Interviewer: This site on 40S ribosomal protein S12 mixes hydrophobic side chains with charged ones. How can a binder cover the former without stranding the latter away from water?

The target sequence is: MADEETKVEAGESTEMTIFEAIREVLKKASHHNGLFRGINEVARAIDKGDAKVCFVADNCELNDYKNLIKALCTEKHVPLVNVTDRLQLGEWAGMCKIDTAGVARNVVKCSSVAISFVDEETQAWKVLSNTLNQGP

The starting minibinder is: DDDDESEEEIRRFLRIVRREARRRVRRIRRGEGASEATINLLYVMAPFLPRYGDPAPRLVREVLRRQ

Co-folded model of the target and the binder:
């Protein structure tokens, strides 16, 4: 029982998805008042050197929005994570209401997010930082 | 109404581009120099500046021409 449970749980737990990791990282940053949402706050955070990681949605209607965020991040050496869907990013950034069934409602689109707080000891951060390390 | 919200988003984007471009041009004119990454950022922003007849696009082009 313990060995089988350990194997199954270990196999499942070693495969935390990038989506789960991003959700947890953003949640933790929000709790520590280190979450910036939307181009005004994000651009300011990047320029001031407060941003430790930035997220941008690939399906932003302004194609050059992503290019602007990427260039800002490059100028200030901020890691950039591409996220597919701006509605998903909005939900993860807390731009929604959670109903009694735990389902996100009234999600507001969010094309970019920056964080100034990272808890490096979490599994979520370890998963996300592995994605950011595009080297070996 | 969705079109109105999209236009508001576009206006916000253009306002931020103008602000960030002006900030960097001022730093360069004060003698702070410009990294290769800053010059690239100015190249990214430049197409969005001429739309408003603003003197800032002239300043950005002047900086980029001197490179």

Designer: It has to match both shape and charge. All structures and outcomes here are computed predictions, untested by experiment.

Interviewer: The first trial makes the binder replacements Asp4Glu and Glu5Phe, in a loop where neither original residue steadily touches the target. What happens?

Designer: The pair is predicted to stabilize the complex, and this design becomes the incumbent. Glu4 forms a salt bridge with target Arg86, lies against Lys109 and Cys110, and hydrogen-bonds to Ser111. Phe5 covers target Ile39, Cys60 and Leu62. Charge pairing and hydrophobic burial probably anchor the loop, though their shares cannot be separated.

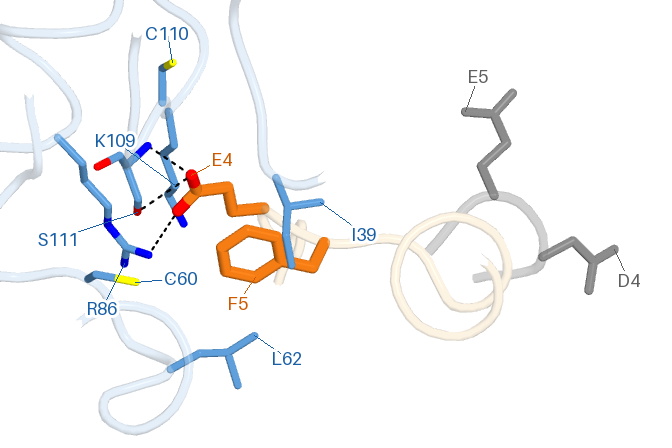
Asp4Glu and Glu5Phe near target Ile39, Leu62, Arg86 and Ser111, with old side chains gray, new ones orange and target residues blue. Throughout, dashed lines are the polar contacts of just the one model drawn; some don't hold up in repeat predictions, and the text doesn't count them.

Interviewer: What about Ile16Leu and Glu20Leu in the first helix? Ile16 grazes target Asn40, and Glu20 lies against target Asp47.

Designer: Together they are predicted to stabilize the complex, so both join the incumbent. Leu16 settles against Asn40 and Leu20 against Asp47. Relief of repulsion between two acids is a plausible reason, as is closer packing.

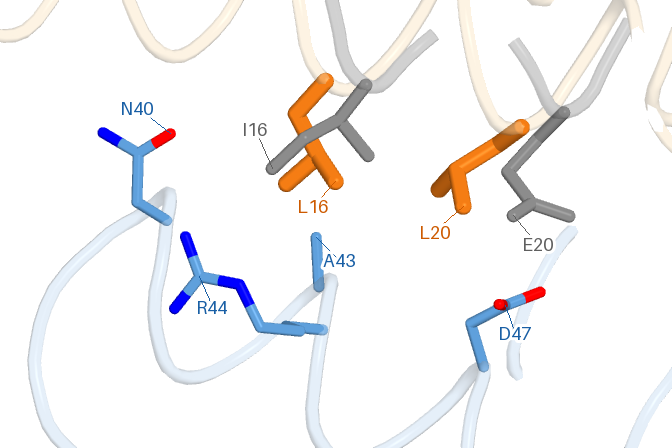
Ile16Leu and Glu20Leu beside target Asn40 and Asp47.

Interviewer: Next come Phe13Leu and Ala37Val. Phe13, in the first helix, contacts target Ile39, Asn40, Leu62, Tyr65 and Leu68; Ala37, in the second, meets target Thr74 and Glu75.

Designer: Predicted stability is about the same, and the incumbent stays. Leu13 still packs against Ile39 and Tyr65, and Val37 keeps alanine's partners. Leucine may fill enough of this hydrophobic patch, unless valine offsets a loss.

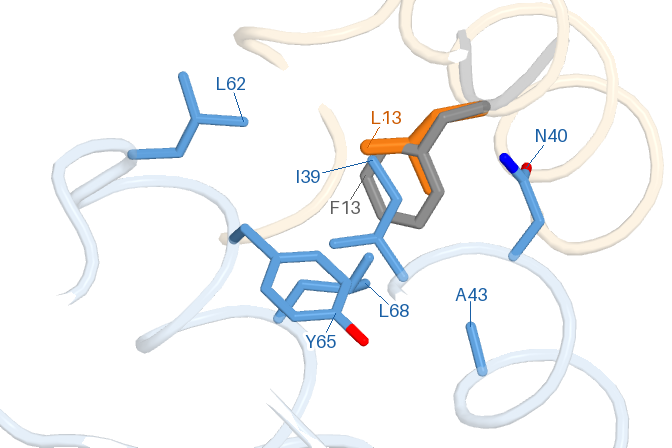
Phe13Leu among target Ile39, Tyr65 and Leu68.

Interviewer: And Phe13Asp with Leu16Pro, changing the ring on that patch and the leucine beside target Asn40?

Designer: That is predicted to destabilize the complex greatly. The binder shifts, and both new residues contact only Asn40. A charge probably suits the patch poorly, while proline can disrupt the helix.

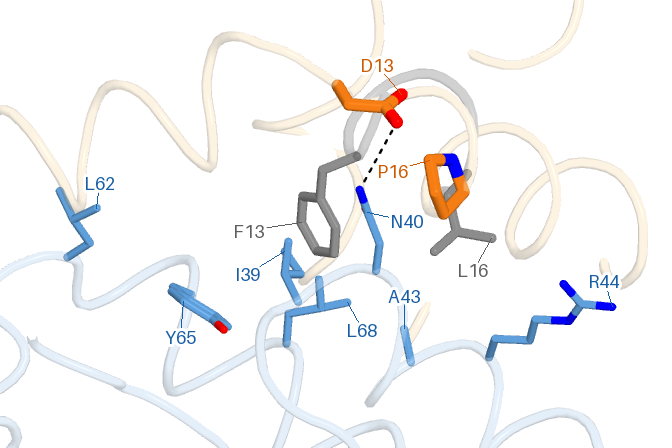
Phe13Asp and Leu16Pro near target Ile39, Asn40 and Tyr65.

Interviewer: How do Phe5Trp and Val44Ile fare? Phe5 covers target Ile39, Cys60 and Leu62, while Val44, in the second helix, rests on target Asn67, Leu68 and Ala71.

Designer: They are predicted to destabilize the complex. Trp5 trades Cys60 for target Tyr65, and Ile44 loses Ala71. Either larger side chain may fit its space less well.

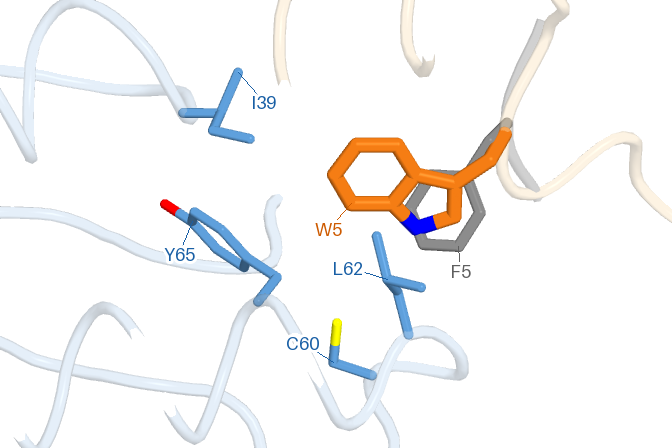
Phe5Trp beside target Ile39, Cys60, Leu62 and Tyr65.

Interviewer: Phe5Leu and Phe13Ile replace both rings that share target Ile39 and Leu62. What follows?

Designer: The predicted effect is destabilizing. Leu5 touches target Leu62 and Tyr65, Ile13 keeps only Ile39 and Tyr65, and binder Glu4 loses its salt bridge. Thinner packing may loosen the loop.

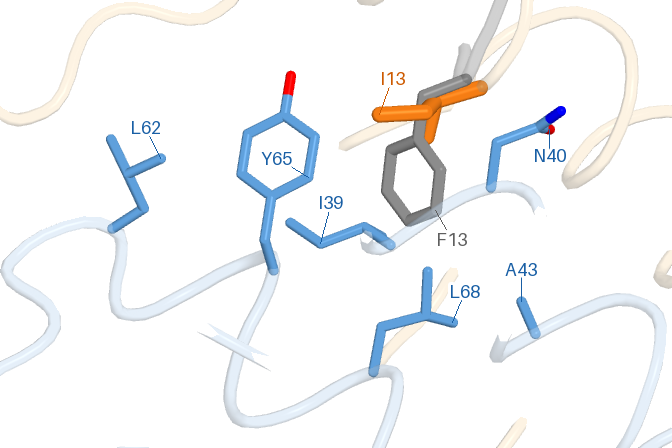
Phe13Ile among target Ile39, Leu62 and Tyr65.

Interviewer: Consider Leu41Met and Val44Ala in the second helix. Leu41 meets target Ala71, Leu72 and Glu75, next to Val44's contacts with Asn67, Leu68 and Ala71.

Designer: Modelled stability hardly changes, so neither is kept. Met41 adds target Leu68, while Ala44 only brushes valine's partners. The gain and loss may cancel.

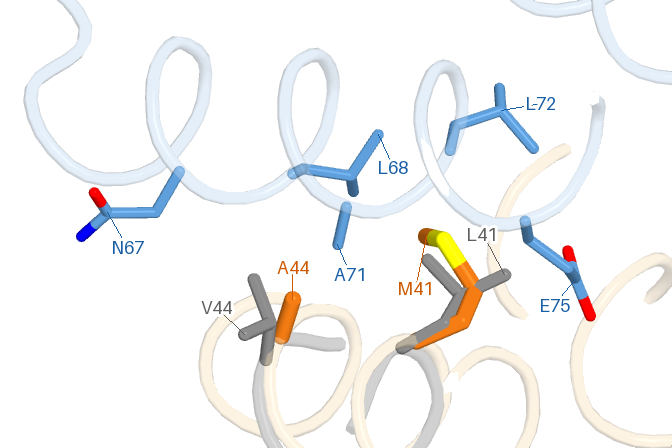
Leu41Met and Val44Ala facing target Leu68, Ala71 and Leu72.

Interviewer: What of Phe5Ser and Ile10Val? Both the loop's ring and Ile10, in the first helix, touch target Leu62.

Designer: This trial is predicted to destabilize the complex. Ser5 has no lasting contact, Val10 just grazes target Tyr65, and binder Glu4's salt bridge disappears. Small, polar serine probably cannot hold the loop on a hydrophobic surface.

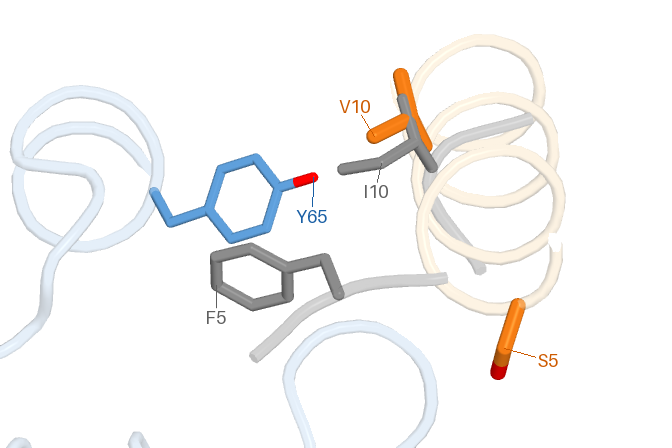
Phe5Ser and Ile10Val with target Tyr65.

Interviewer: Then Glu9Gln and Arg19Leu, in the first helix? Glu9 touches target Ile39 and makes a backbone hydrogen bond with Asn40; Arg19 sits near the like charge of target Arg44.

Designer: The complex is predicted to be about as stable, leaving the incumbent in place. Gln9 loses Ile39 but adds a hydrogen bond to Asn40, and Leu19 has no steady partner. Any relief from repulsion may be offset by lost packing.

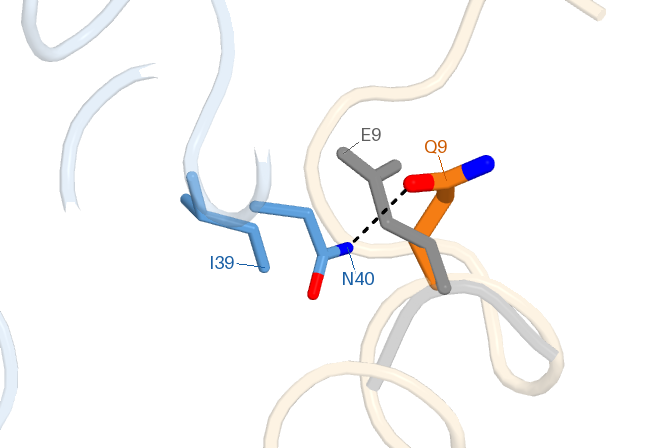
Glu9Gln beside target Ile39 and Asn40.

Interviewer: Phe13Lys comes with Arg24Ile. Phe13 covers the hydrophobic patch, and Arg24, further along its helix, forms salt bridges with target Asp47 and Glu75.

Designer: A large destabilization is predicted. The binder moves, Lys13 retains only target Ile39, and Ile24 makes no steady contact. Putting charge on the patch and removing the salt bridges could both contribute.

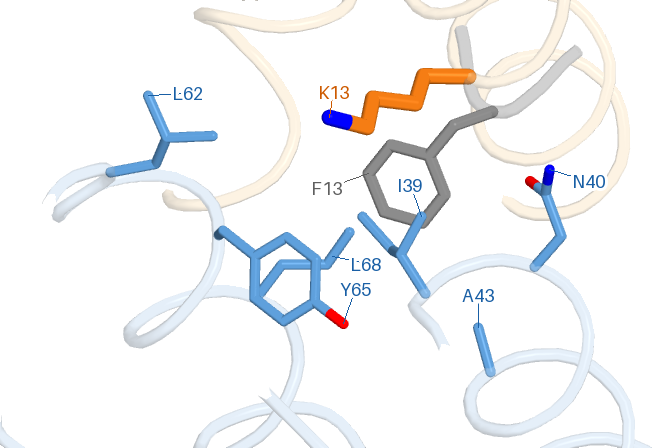
Phe13Lys among target Ile39, Leu62 and Tyr65.

Interviewer: What about Glu4Asp and Arg24Met? Glu4 holds target Arg86 and the Lys109 to Ser111 loop, while Arg24 pairs with those two acids.

Designer: These are predicted to destabilize the complex. Asp4 keeps the salt bridge and a hydrogen bond to Ser111 but loses the loop packing. Met24 finds no steady partner, although binder Arg27 picks up target Glu75. Shorter reach, lost charge or both may explain it.

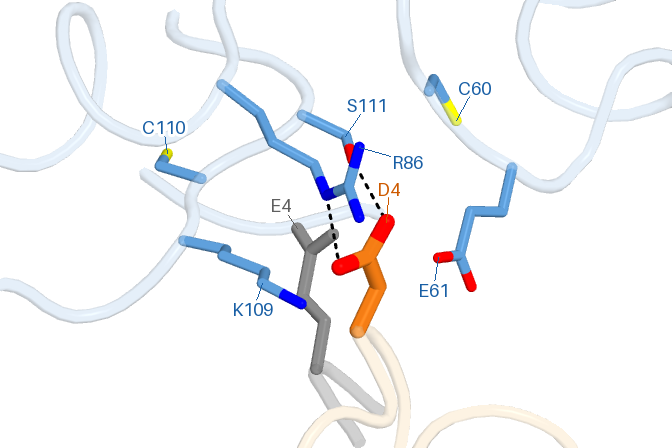
Glu4Asp near target Arg86, Lys109 and Ser111.

Interviewer: And Arg12Asn with Arg24His? In the first helix, Arg12 leans on target Asn40, and Arg24 bridges Asp47 and Glu75.

Designer: The prediction is a destabilized complex. Asn12 scarcely reaches Asn40, and His24 only skims Glu75. Shorter and mostly neutral, histidine probably cannot replace the salt bridges, though Asn12 may also cost something.

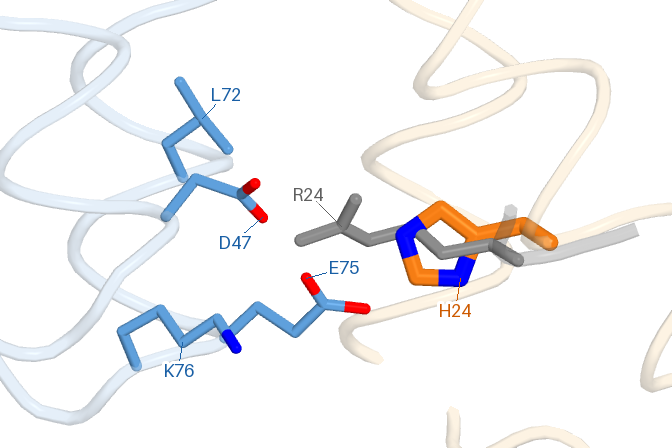
Arg24His facing target Asp47, Glu75 and Lys76.

Interviewer: Next are Phe13Asn, on the hydrophobic patch, and Phe48Leu, where the second helix meets target Asp64 and Leu68.

Designer: They are predicted to destabilize the complex. Asn13 touches only target Tyr65, whereas Leu48 keeps both partners and adds Tyr65. That suggests lost packing at position 13, without isolating it.

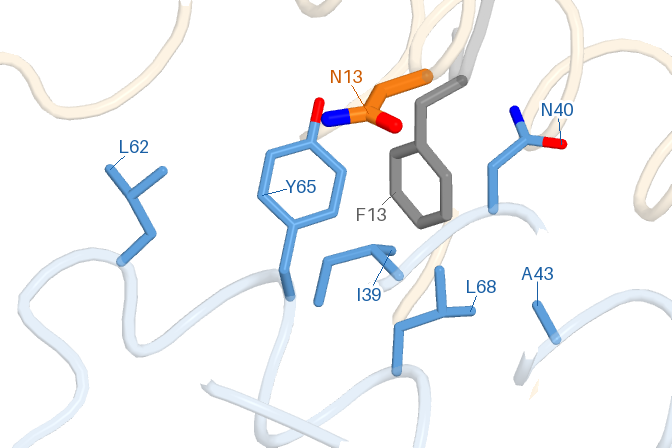
Phe13Asn among target Ile39, Tyr65 and Leu68.

Interviewer: How about Phe13Ile and Leu16Ile, at the patch and target Asn40 respectively?

Designer: The pair is predicted to destabilize the complex severely. Ile13 keeps only target Ile39, and Ile16 switches to target Ala43. Branching next to the backbone may suit both the helix and this surface poorly.

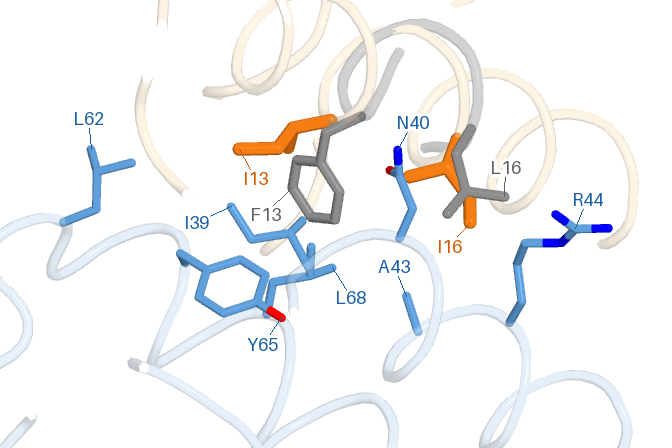
Phe13Ile and Leu16Ile near target Ile39, Asn40 and Ala43.

Interviewer: Arg22Leu and Glu62Ala lie in the binder's first and third helices, where neither old residue steadily contacts the target. What happens?

Designer: They are predicted to stabilize the complex, and both enter the incumbent. Neither new residue has a steady target partner, so the contacts do not explain it. An effect on the binder's own fold is possible.

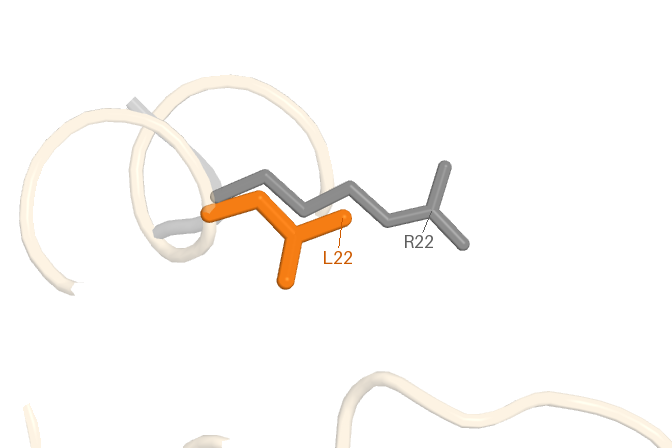
Arg22Leu, with no target residue close enough to draw.

Interviewer: What of Phe13Met and Met45Tyr? Phe13 spans the patch, and Met45, in the second helix, shares target Leu68 with it.

Designer: Against the new incumbent, they are predicted to destabilize the complex greatly. Tyr45 keeps Leu68, but Met13 packs only against target Ile39, retaining the backbone hydrogen bond with Asn40. A flexible chain may cover the patch poorly, and tyrosine's bulk could also matter.

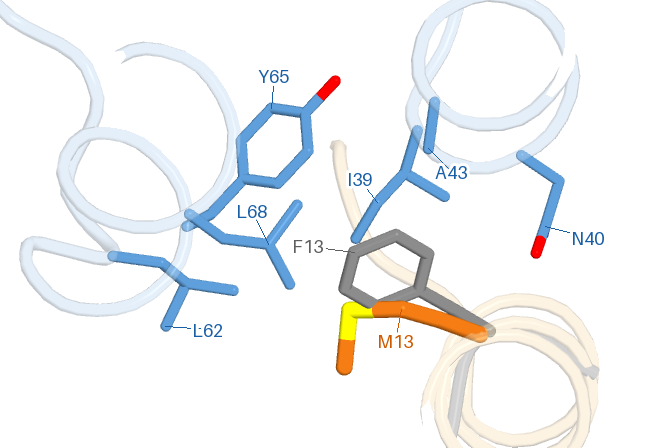
Phe13Met among target Ile39, Asn40 and Leu68.

Interviewer: And Arg19Tyr with Val44Ala? Arg19 neighbors target Arg44, while binder Val44 rests on target Asn67, Leu68 and Ala71.

Designer: Predicted stability is essentially unchanged, and the incumbent stands. Tyr19 has no lasting contact and Ala44 touches only lightly, while binder Val17 gains Leu68. Valine's packing at position 44 again seems dispensable.

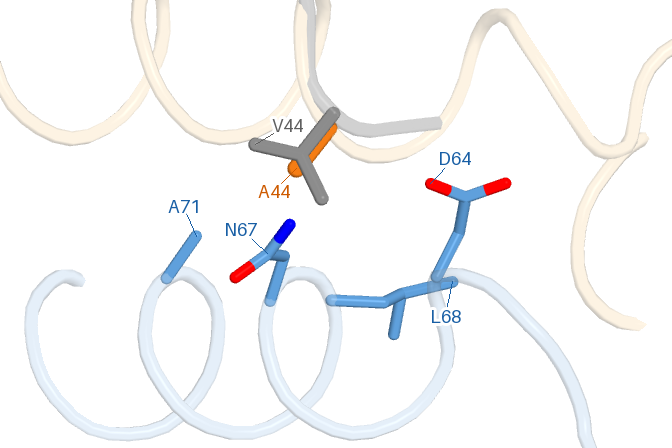
Val44Ala facing target Asn67, Leu68 and Ala71.

Interviewer: Consider Glu4Arg and Leu41Asn. Glu4 engages target Arg86 and the Ser111 loop; Leu41 lies on target Ala71, Leu72 and Glu75.

Designer: This combination is predicted to destabilize the complex. Arg4 loses those contacts, plausibly repelled by Arg86 and Lys109 on the target. Asn41 hydrogen-bonds to Glu75 but places a polar group against Ala71 and Leu72, which may add a cost.

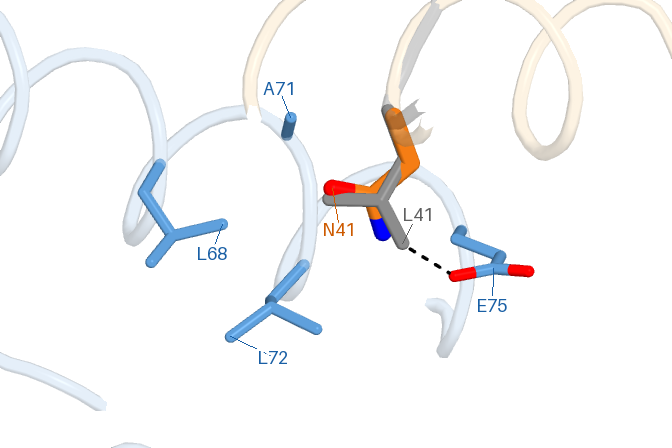
Leu41Asn beside target Ala71, Leu72 and Glu75.

Interviewer: Which design is best overall?

Designer: The one carrying Asp4Glu, Glu5Phe, Ile16Leu, Glu20Leu, Arg22Leu and Glu62Ala. Together they are predicted to stabilize the complex greatly relative to the start, with a confidently modelled interface.

Its sequence is: DDDEFSEEEIRRFLRLVRRLALRRVRRIRRGEGASEATINLLYVMAPFLPRYGDPAPRLVRAVLRRQ

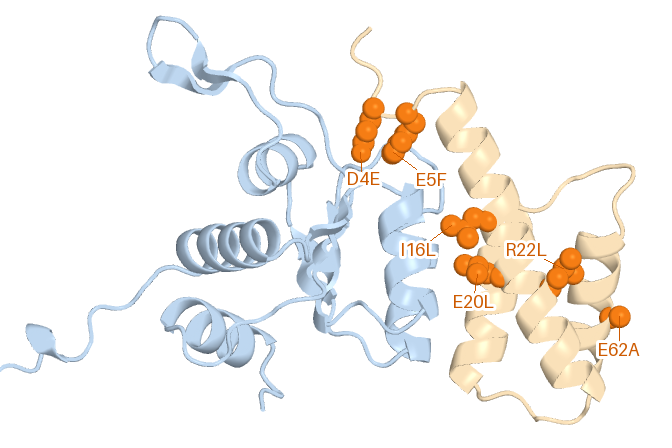
The final complex, with the target pale blue, the binder pale orange and changed side chains as orange spheres.

Interviewer: What does this target want from a binder?

Designer: The predictions favor phenylalanines at binder positions 5 and 13, over the hydrophobic patch around target Ile39 and Leu62. On either side, they favor Glu4 reaching target Arg86 and Ser111, and Arg24 pairing with target Asp47 and Glu75. Leucines suit binder positions 16 and 20, and leucine or methionine suits 41, while 19 tolerates change and 44 accepts alanine.

Because replacements come in pairs, these individual preferences are inferences. With that caution, the predictions argue against a positive charge at 4, an acid at 20, losing the charge at 24, or resizing the ring at 5. At 13, they disfavor polar or charged residues, isoleucine and methionine; of the alternatives tried, only leucine appears tolerated.